Biochemist: The target is an HTH cro/C1-type domain-containing protein: MDIIKVTNLQKGDFVYLIKNKVKQFRVVRDITQEQLASSVQITRQSLIAIEKNKYNPSLELALKLCEFFNCKVEDLFQLDKTGEEKE

The starting antibody Fv, numbered sequentially along each chain, is: VH: EVQLVQSGAEVKKPGSSVKVSCKASGGILRNLALSWVRQAPGQGLEWMGGIVLILDRTNYAQKFQGRVTITADESTSTAYMELSSLRSEDTAVYYCARLSGRNPNDGKKGGSWGQGTLVTVSS VL: NFMLTQPHSVSESPGKTVTISCTRSSGRIKPEYLYWYQQRPGSAPTTVIYRGNKRPSGVPDRFSGSIDSSSNSASLTISGLKTEDEADYYCQSETFLVTFVVFGGGTKLTVL

Computed backbone of the complex, before any changes:
């Protein structure tokens, strides 16, 4: 990995990314970003960032999202061990 | 508002297959969760399966696994349900529907149903 | 894997109130995934209650829904009954985004 100087240069070898389907699950339920964000008690901006994979949600938030969607964690989230893995 | 329009009635012989179409308008097919539900004469509603294109997901009720195939064509905004190895017990009205799994905004719509397609299986 | 149980039929006079029950056999009943449909003879079903207690646009406010956690059941209540309410009524729920969808057996409402 030559890209130690990427967005998370302070954290050692990798930044583990969490891929998520939050946007897809929300769209299928026909709810807005504001409605979902309110339901799990975060800002709309935080939800947008999560939908765009800009940061990993806390465990608490991930569990709240899974409870909201009535799904298992692996239905909604997957660990992406390499920053190079594509979708 | 999403509207679902189905293909017309069909008469089929035992052992054949039927493919019912469901054209969606007023929405983007890719974003919909669509189900197929049938109702035999004098009977209740029976879920057969569904498709969610944005999740690349197709699910079938166990009773119909192996006989039913649900597909969709985004270019024509149309979903399809094909039921094979037809028997007289398959005589029913077949509906496509947007069932639960949505949280409507503004207190509008809880779902949409197609008009139904009668499939008669007779020798 | 659960079932939804409804009474086979209920009847009541015009102007009165009727309640139709829907009991879930296993797992907790969840309002967010509980729907009620009305079906008149020869017609497709239409939604009268979504998310346990909410009405779609155009459904009269005499239709209401509720959840009783202690009996693990939902109820559809129709007050001020009219002859046009005579129909079959189905409850419906799911486990997760069209993964497993269950209908109740249906209840025939007769308005005498």

Structural biologist: Every structure and binding effect here is computed rather than measured.

Biochemist: What does heavy G101->F do?

Structural biologist: This CDR-H3 glycine only grazes target V28 and R29. The mutation is predicted to be tolerated, without gain, so the starting design stays. The ring rests on target R29, but heavy D106 comes near target D30, and their like charges may offset any benefit.

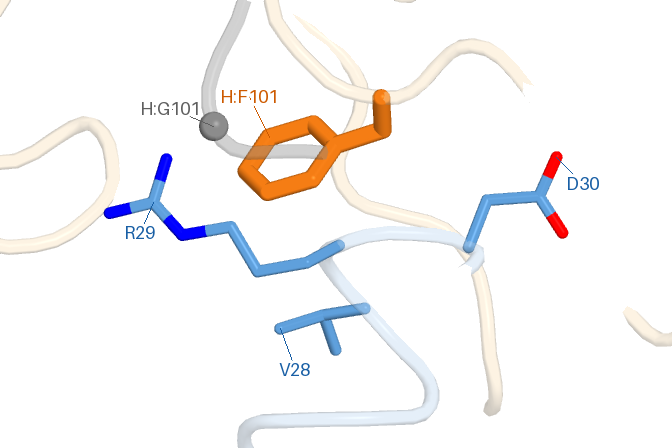
Heavy G101->F near target V28, R29 and D30, with the old residue gray, the new orange and the target blue. In every panel, a dashed line is a polar contact in that particular model; some don't hold up in repeat predictions, and the text doesn't count them.

Biochemist: And heavy L55->R?

Structural biologist: This CDR-H2 leucine lies against target F25. The modelled interface deteriorates sharply. The variant cannot be placed reliably, so its contacts are unknown, but a charge probably suits this hydrophobic spot poorly.

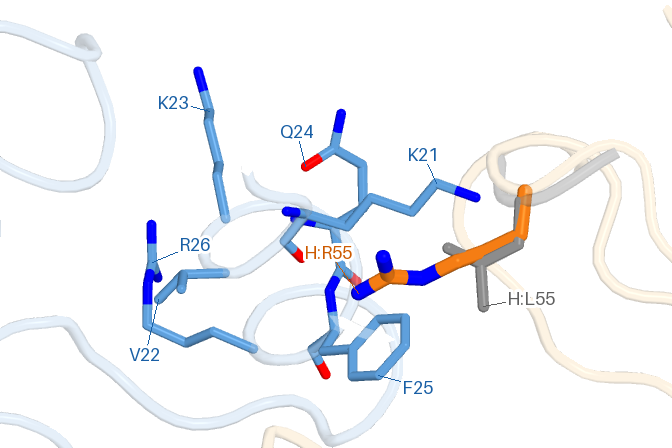
Heavy L55->R overlaid on the earlier pose, beside target K21 through R26.

Biochemist: What about heavy G101->E?

Structural biologist: Replacing the glycine at the edge of target V28 and R29 leaves the modelled interface about level. Glutamate merely brushes target R29 and D30, apparently too loosely for its charge to matter.

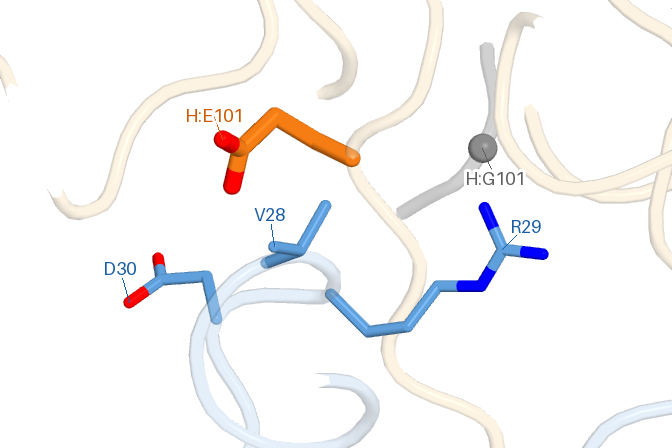
Heavy G101->E near target V28, R29 and D30.

Biochemist: How does heavy N103->D fare?

Structural biologist: The asparagine, in CDR-H3, rests on target I31. Aspartate is predicted to be tolerated, with no advantage. It hydrogen-bonds to target Q35 while light F96 loses touch with target D75, perhaps an even trade.

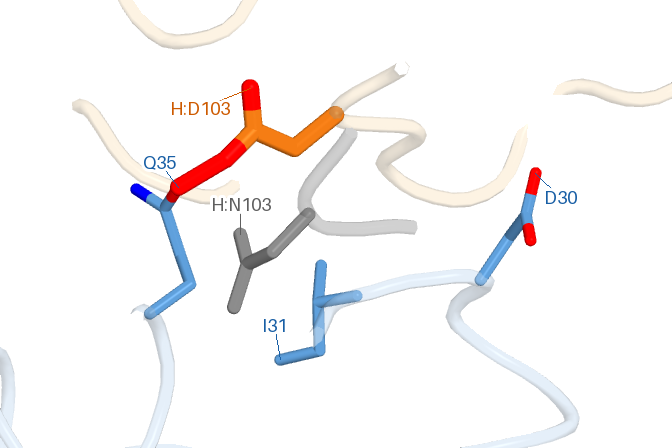
Heavy N103->D with target D30, I31 and Q35.

Biochemist: And the pair heavy N103->D/light F96->D?

Structural biologist: The asparagine touches target I31, and the CDR-L3 phenylalanine covers target F25, C71 and D75. The prediction hardly moves, and neither mutation is kept. Heavy D103 touches target I31 and forms a backbone hydrogen bond with target R29. Light D96 makes little contact, but heavy R57 gains a salt bridge to target D75, which may help compensate for the ring.

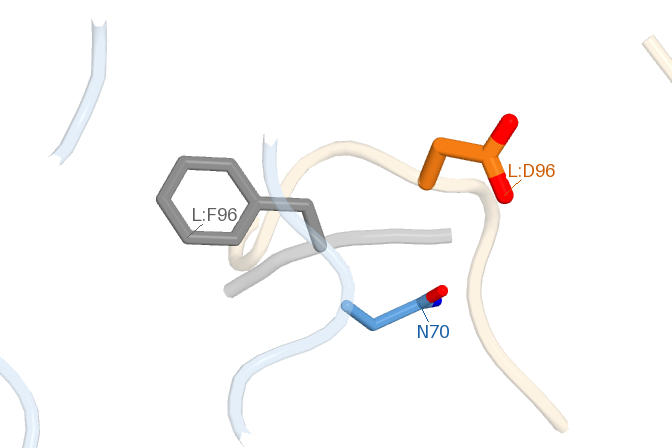
Light F96->D beside target N70.

Biochemist: What happens with heavy L55->F?

Structural biologist: Exchanging the leucine on target F25 for a ring is predicted to be damaging. No dependable pose emerges. Since arginine also loses ground here, I infer that leucine's size and shape matter as well as its hydrophobicity.

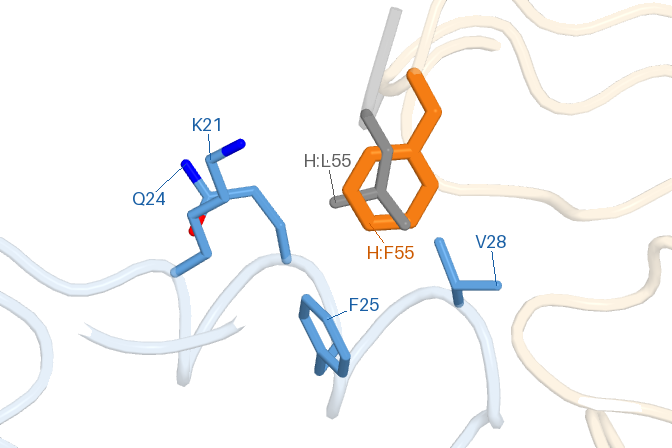
Heavy L55->F among target K21, Q24, F25 and V28.

Biochemist: And light L97->V?

Structural biologist: This CDR-L3 leucine contacts target F25 and R29. The modelled interface holds steady, so leucine stays. The shorter valine still reaches target F25, suggesting that the contact with R29 adds little.

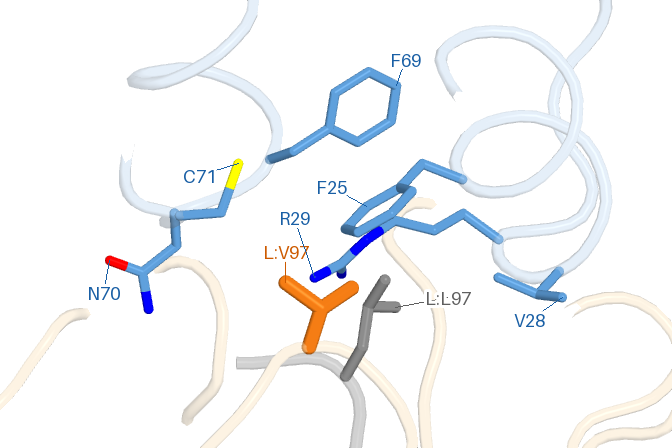
Light L97->V with target F25, V28, R29 and F69 through C71.

Biochemist: What of light T95->V?

Structural biologist: The threonine, also in CDR-L3, hydrogen-bonds through its backbone to target N70. Valine is predicted to be tolerated but is not adopted. It has no lasting target contact, so that bond seems dispensable in this setting.

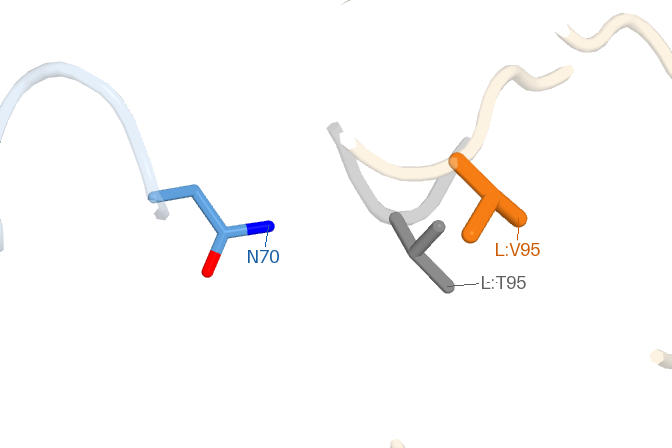
Light T95->V beside target N70.

Biochemist: How about heavy A33->L/light F96->N?

Structural biologist: The CDR-H1 alanine scarcely reaches target V28, while the phenylalanine lies on target F25, C71 and D75. The modelled interface improves, making this the best design so far. Heavy L33 now packs against target V28, plausibly filling a gap beside that helix, and light N96 settles on target N70, a polar loop residue. Heavy R57 forms a salt bridge with target D75, and light V98 replaces light L97 on target F25. This variant alone cannot divide the credit.

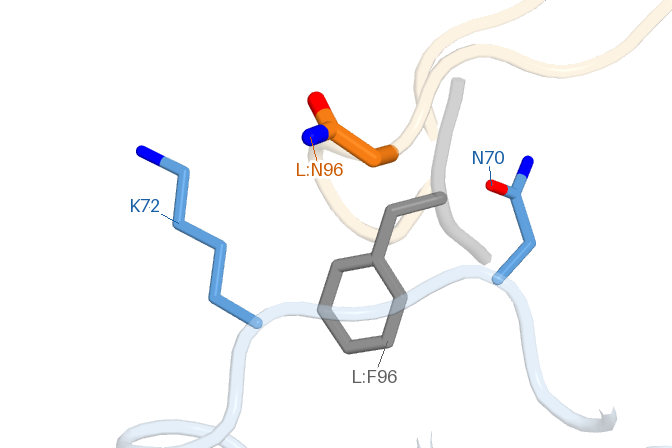
Light F96->N with target N70 and K72.

Biochemist: On that background, what does heavy R98->Y/light Y33->N do?

Structural biologist: The CDR-H3 arginine skims target V28 and D30. The CDR-L1 tyrosine leans on target N70 and hydrogen-bonds to the target backbone at E67, F68 and N70. The pair is predicted to be damaging. Heavy Y98 finds no stable contact, light N33 hardly reaches the target, and the pose shifts, with heavy L33 leaving target V28. Lost packing may be the cause, though either mutation could be responsible.

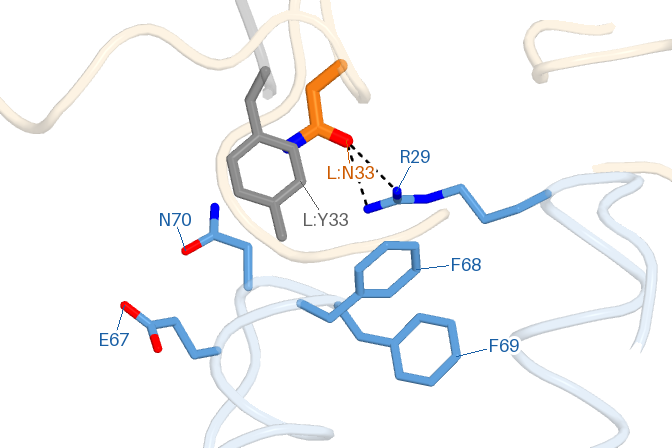
Light Y33->N with target R29 and E67 through N70.

Biochemist: And heavy R57->M?

Structural biologist: This CDR-H2 arginine pairs with target D75 but also sits near the positive target K21. With methionine the modelled interface improves, and the variant becomes the best design so far. Methionine only brushes target D75, and heavy R102 gains a hydrogen bond to the backbone of target E67. Relieving the repulsion probably outweighs losing the salt bridge.

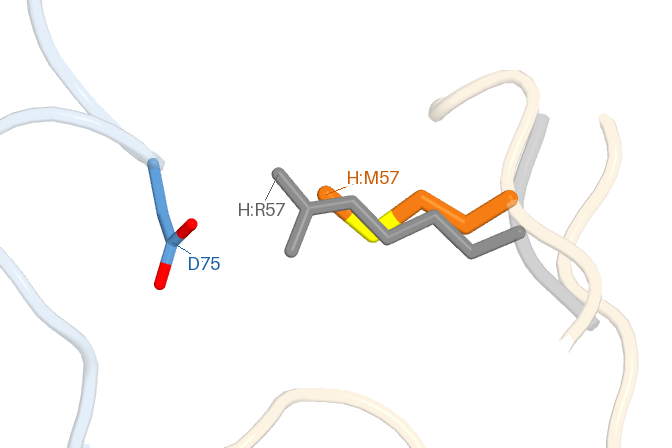
Heavy R57->M beside target D75.

Biochemist: What about light Y33->L?

Structural biologist: Here the tyrosine bonds to the backbone of target E67 and rests on N70. Leucine is predicted to be tolerated, without benefit, so tyrosine remains. Leucine keeps the packing on target N70, light K30 gains a hydrogen bond to that residue, and heavy M57 closes onto target D75. Packing may matter more here than the hydroxyl does.

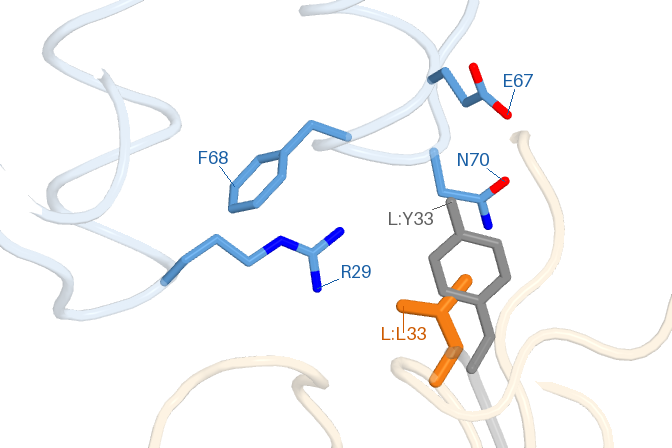
Light Y33->L with target R29, E67, F68 and N70.

Biochemist: What does heavy L33->A show?

Structural biologist: The leucine sits against target V28, and on returning to alanine the modelled interface deteriorates. Alanine all but loses that contact, heavy R102 gives up its bonds to the backbone of target E67 and F68, and heavy N103 leaves target I31. This isolates a contribution from leucine, which may also steady the neighbouring CDR-H3 on the target.

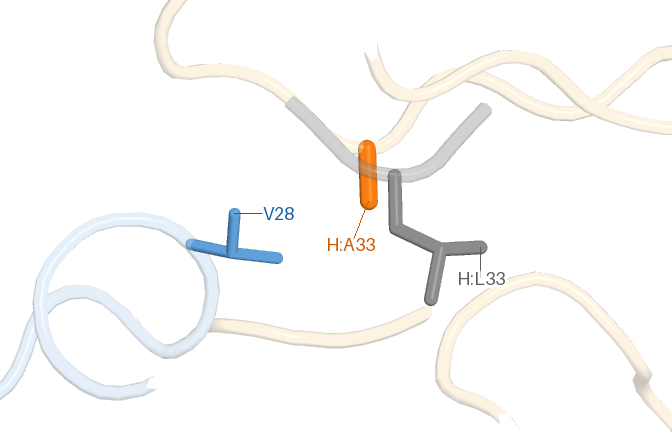
Heavy L33->A beside target V28.

Biochemist: And heavy R102->F?

Structural biologist: This CDR-H3 arginine touches target F68 and hydrogen-bonds to the backbone of E67 and F68. Phenylalanine is predicted to be advantageous and joins the best design so far. Its ring nestles among target R29, I31 and F68. Heavy L55 also reaches target V28, and the heavy S100 backbone bonds to target R29, though heavy N103 leaves target I31. An isoleucine, a ring and an arginine's aliphatic stem offer a largely nonpolar surface, which probably suits phenylalanine better than a charge.

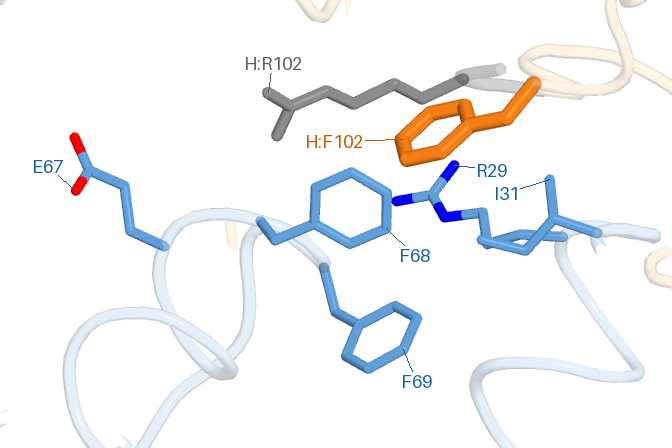
Heavy R102->F among target R29, I31, E67, F68 and F69.

Biochemist: How does heavy I54->H turn out?

Structural biologist: The isoleucine, in CDR-H2, rests on target Q24. The modelled interface deteriorates severely. Histidine touches the same residue, so the contacts do not explain the loss. A flat, polar ring may simply fit less well than a branched aliphatic side chain.

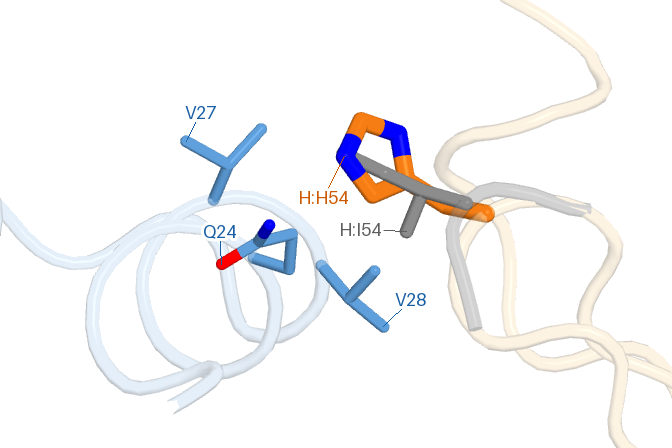
Heavy I54->H with target Q24, V27 and V28.

Biochemist: And heavy I54->L/light N96->P?

Structural biologist: The isoleucine contacts target Q24, and the asparagine lies against target N70 and K72. Together the mutations are predicted to be highly damaging. Heavy L54 spreads over target Q24, V27 and V28, while heavy L33 loses its hold on V28. Light P96 only skirts target N70, C71 and D75. The leucines may compete for space, or proline may distort CDR-L3, but the effects cannot be separated.

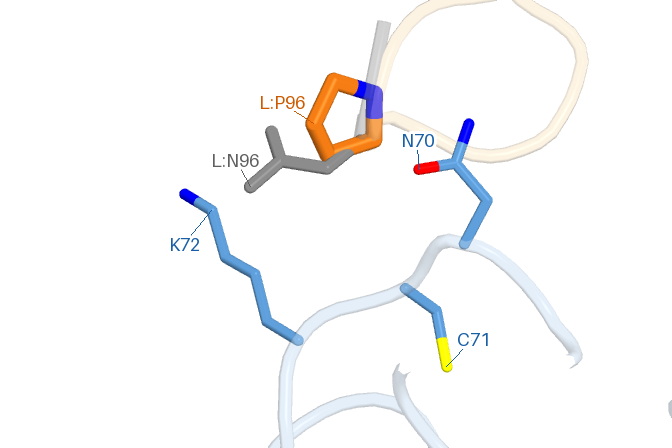
Light N96->P with target N70, C71 and K72.

Biochemist: What about light L97->P?

Structural biologist: By now this leucine makes only glancing contact with target K72. With proline, the modelled interface deteriorates. The new residue has no persistent contact, and the backbone bond from light T95 to target N70 disappears. Valine at light 95 loses that bond without penalty in the starting design, so a broader change in loop shape may be involved.

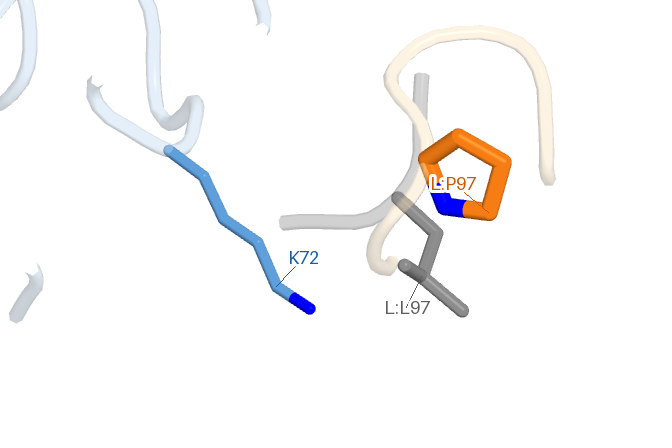
Light L97->P beside target K72.

Biochemist: And heavy M57->Y/light R51->F?

Structural biologist: The methionine now rests on target D75, and the CDR-L2 arginine just reaches target F68. This variant is predicted to be strongly damaging. Neither ring finds a steady partner, heavy F102 comes away from target R29 and F68, and heavy S100 loses its bond to target R29. One or both rigid rings may disturb how CDR-H3 sits.

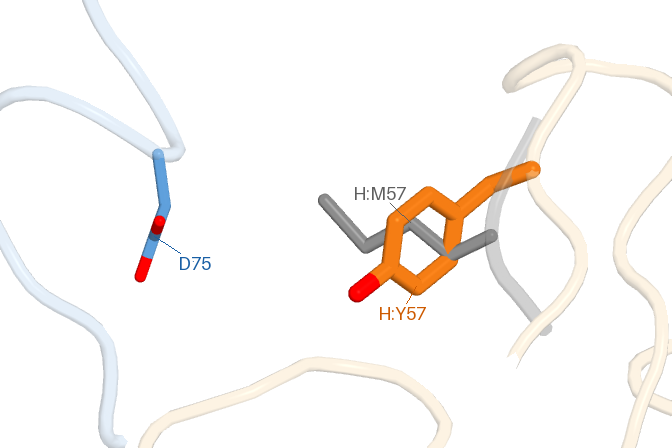
Heavy M57->Y beside target D75.

Biochemist: Which design ranks highest overall?

Structural biologist: The one carrying heavy A33->L/heavy R57->M/heavy R102->F/light F96->N. Its modelled interface improves greatly on the start and is predicted with confidence. Its sequence is: VH: EVQLVQSGAEVKKPGSSVKVSCKASGGILRNLLLSWVRQAPGQGLEWMGGIVLILDMTNYAQKFQGRVTITADESTSTAYMELSSLRSEDTAVYYCARLSGFNPNDGKKGGSWGQGTLVTVSS VL: NFMLTQPHSVSESPGKTVTISCTRSSGRIKPEYLYWYQQRPGSAPTTVIYRGNKRPSGVPDRFSGSIDSSSNSASLTISGLKTEDEADYYCQSETNLVTFVVFGGGTKLTVL

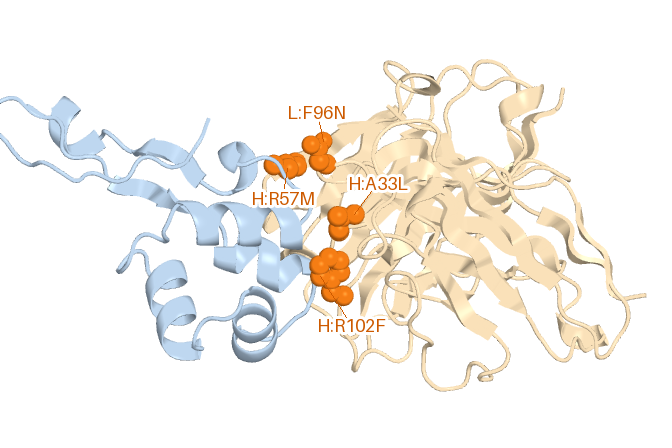
The whole final complex, with the target pale blue, the binder pale orange and side chains that differ from the start as orange spheres.

Biochemist: So what does this target want from a binder?

Structural biologist: The predictions favor aliphatic side chains along the target helix bearing Q24, F25 and V28: leucine at heavy 33, isoleucine at heavy 54 and leucine at heavy 55, alongside heavy V52 and light V98. They favor phenylalanine at heavy 102 against target R29, I31 and F68, and neutral, flexible methionine over arginine at heavy 57, near target K21 and D75. Around target N70, tyrosine or leucine serves at light 33, and asparagine fits at light 96, although its own benefit is never isolated. Light E94 adds a salt bridge to target R29.

They disfavor shrinking heavy 33 to alanine, placing arginine or phenylalanine at heavy 55, and introducing histidine at heavy 54 or proline at light 97. Rings at heavy 57 and light 51 are disfavored as a pair. The substitutions at heavy 101 and 103 make little predicted difference, so an added contact does not by itself make a better design.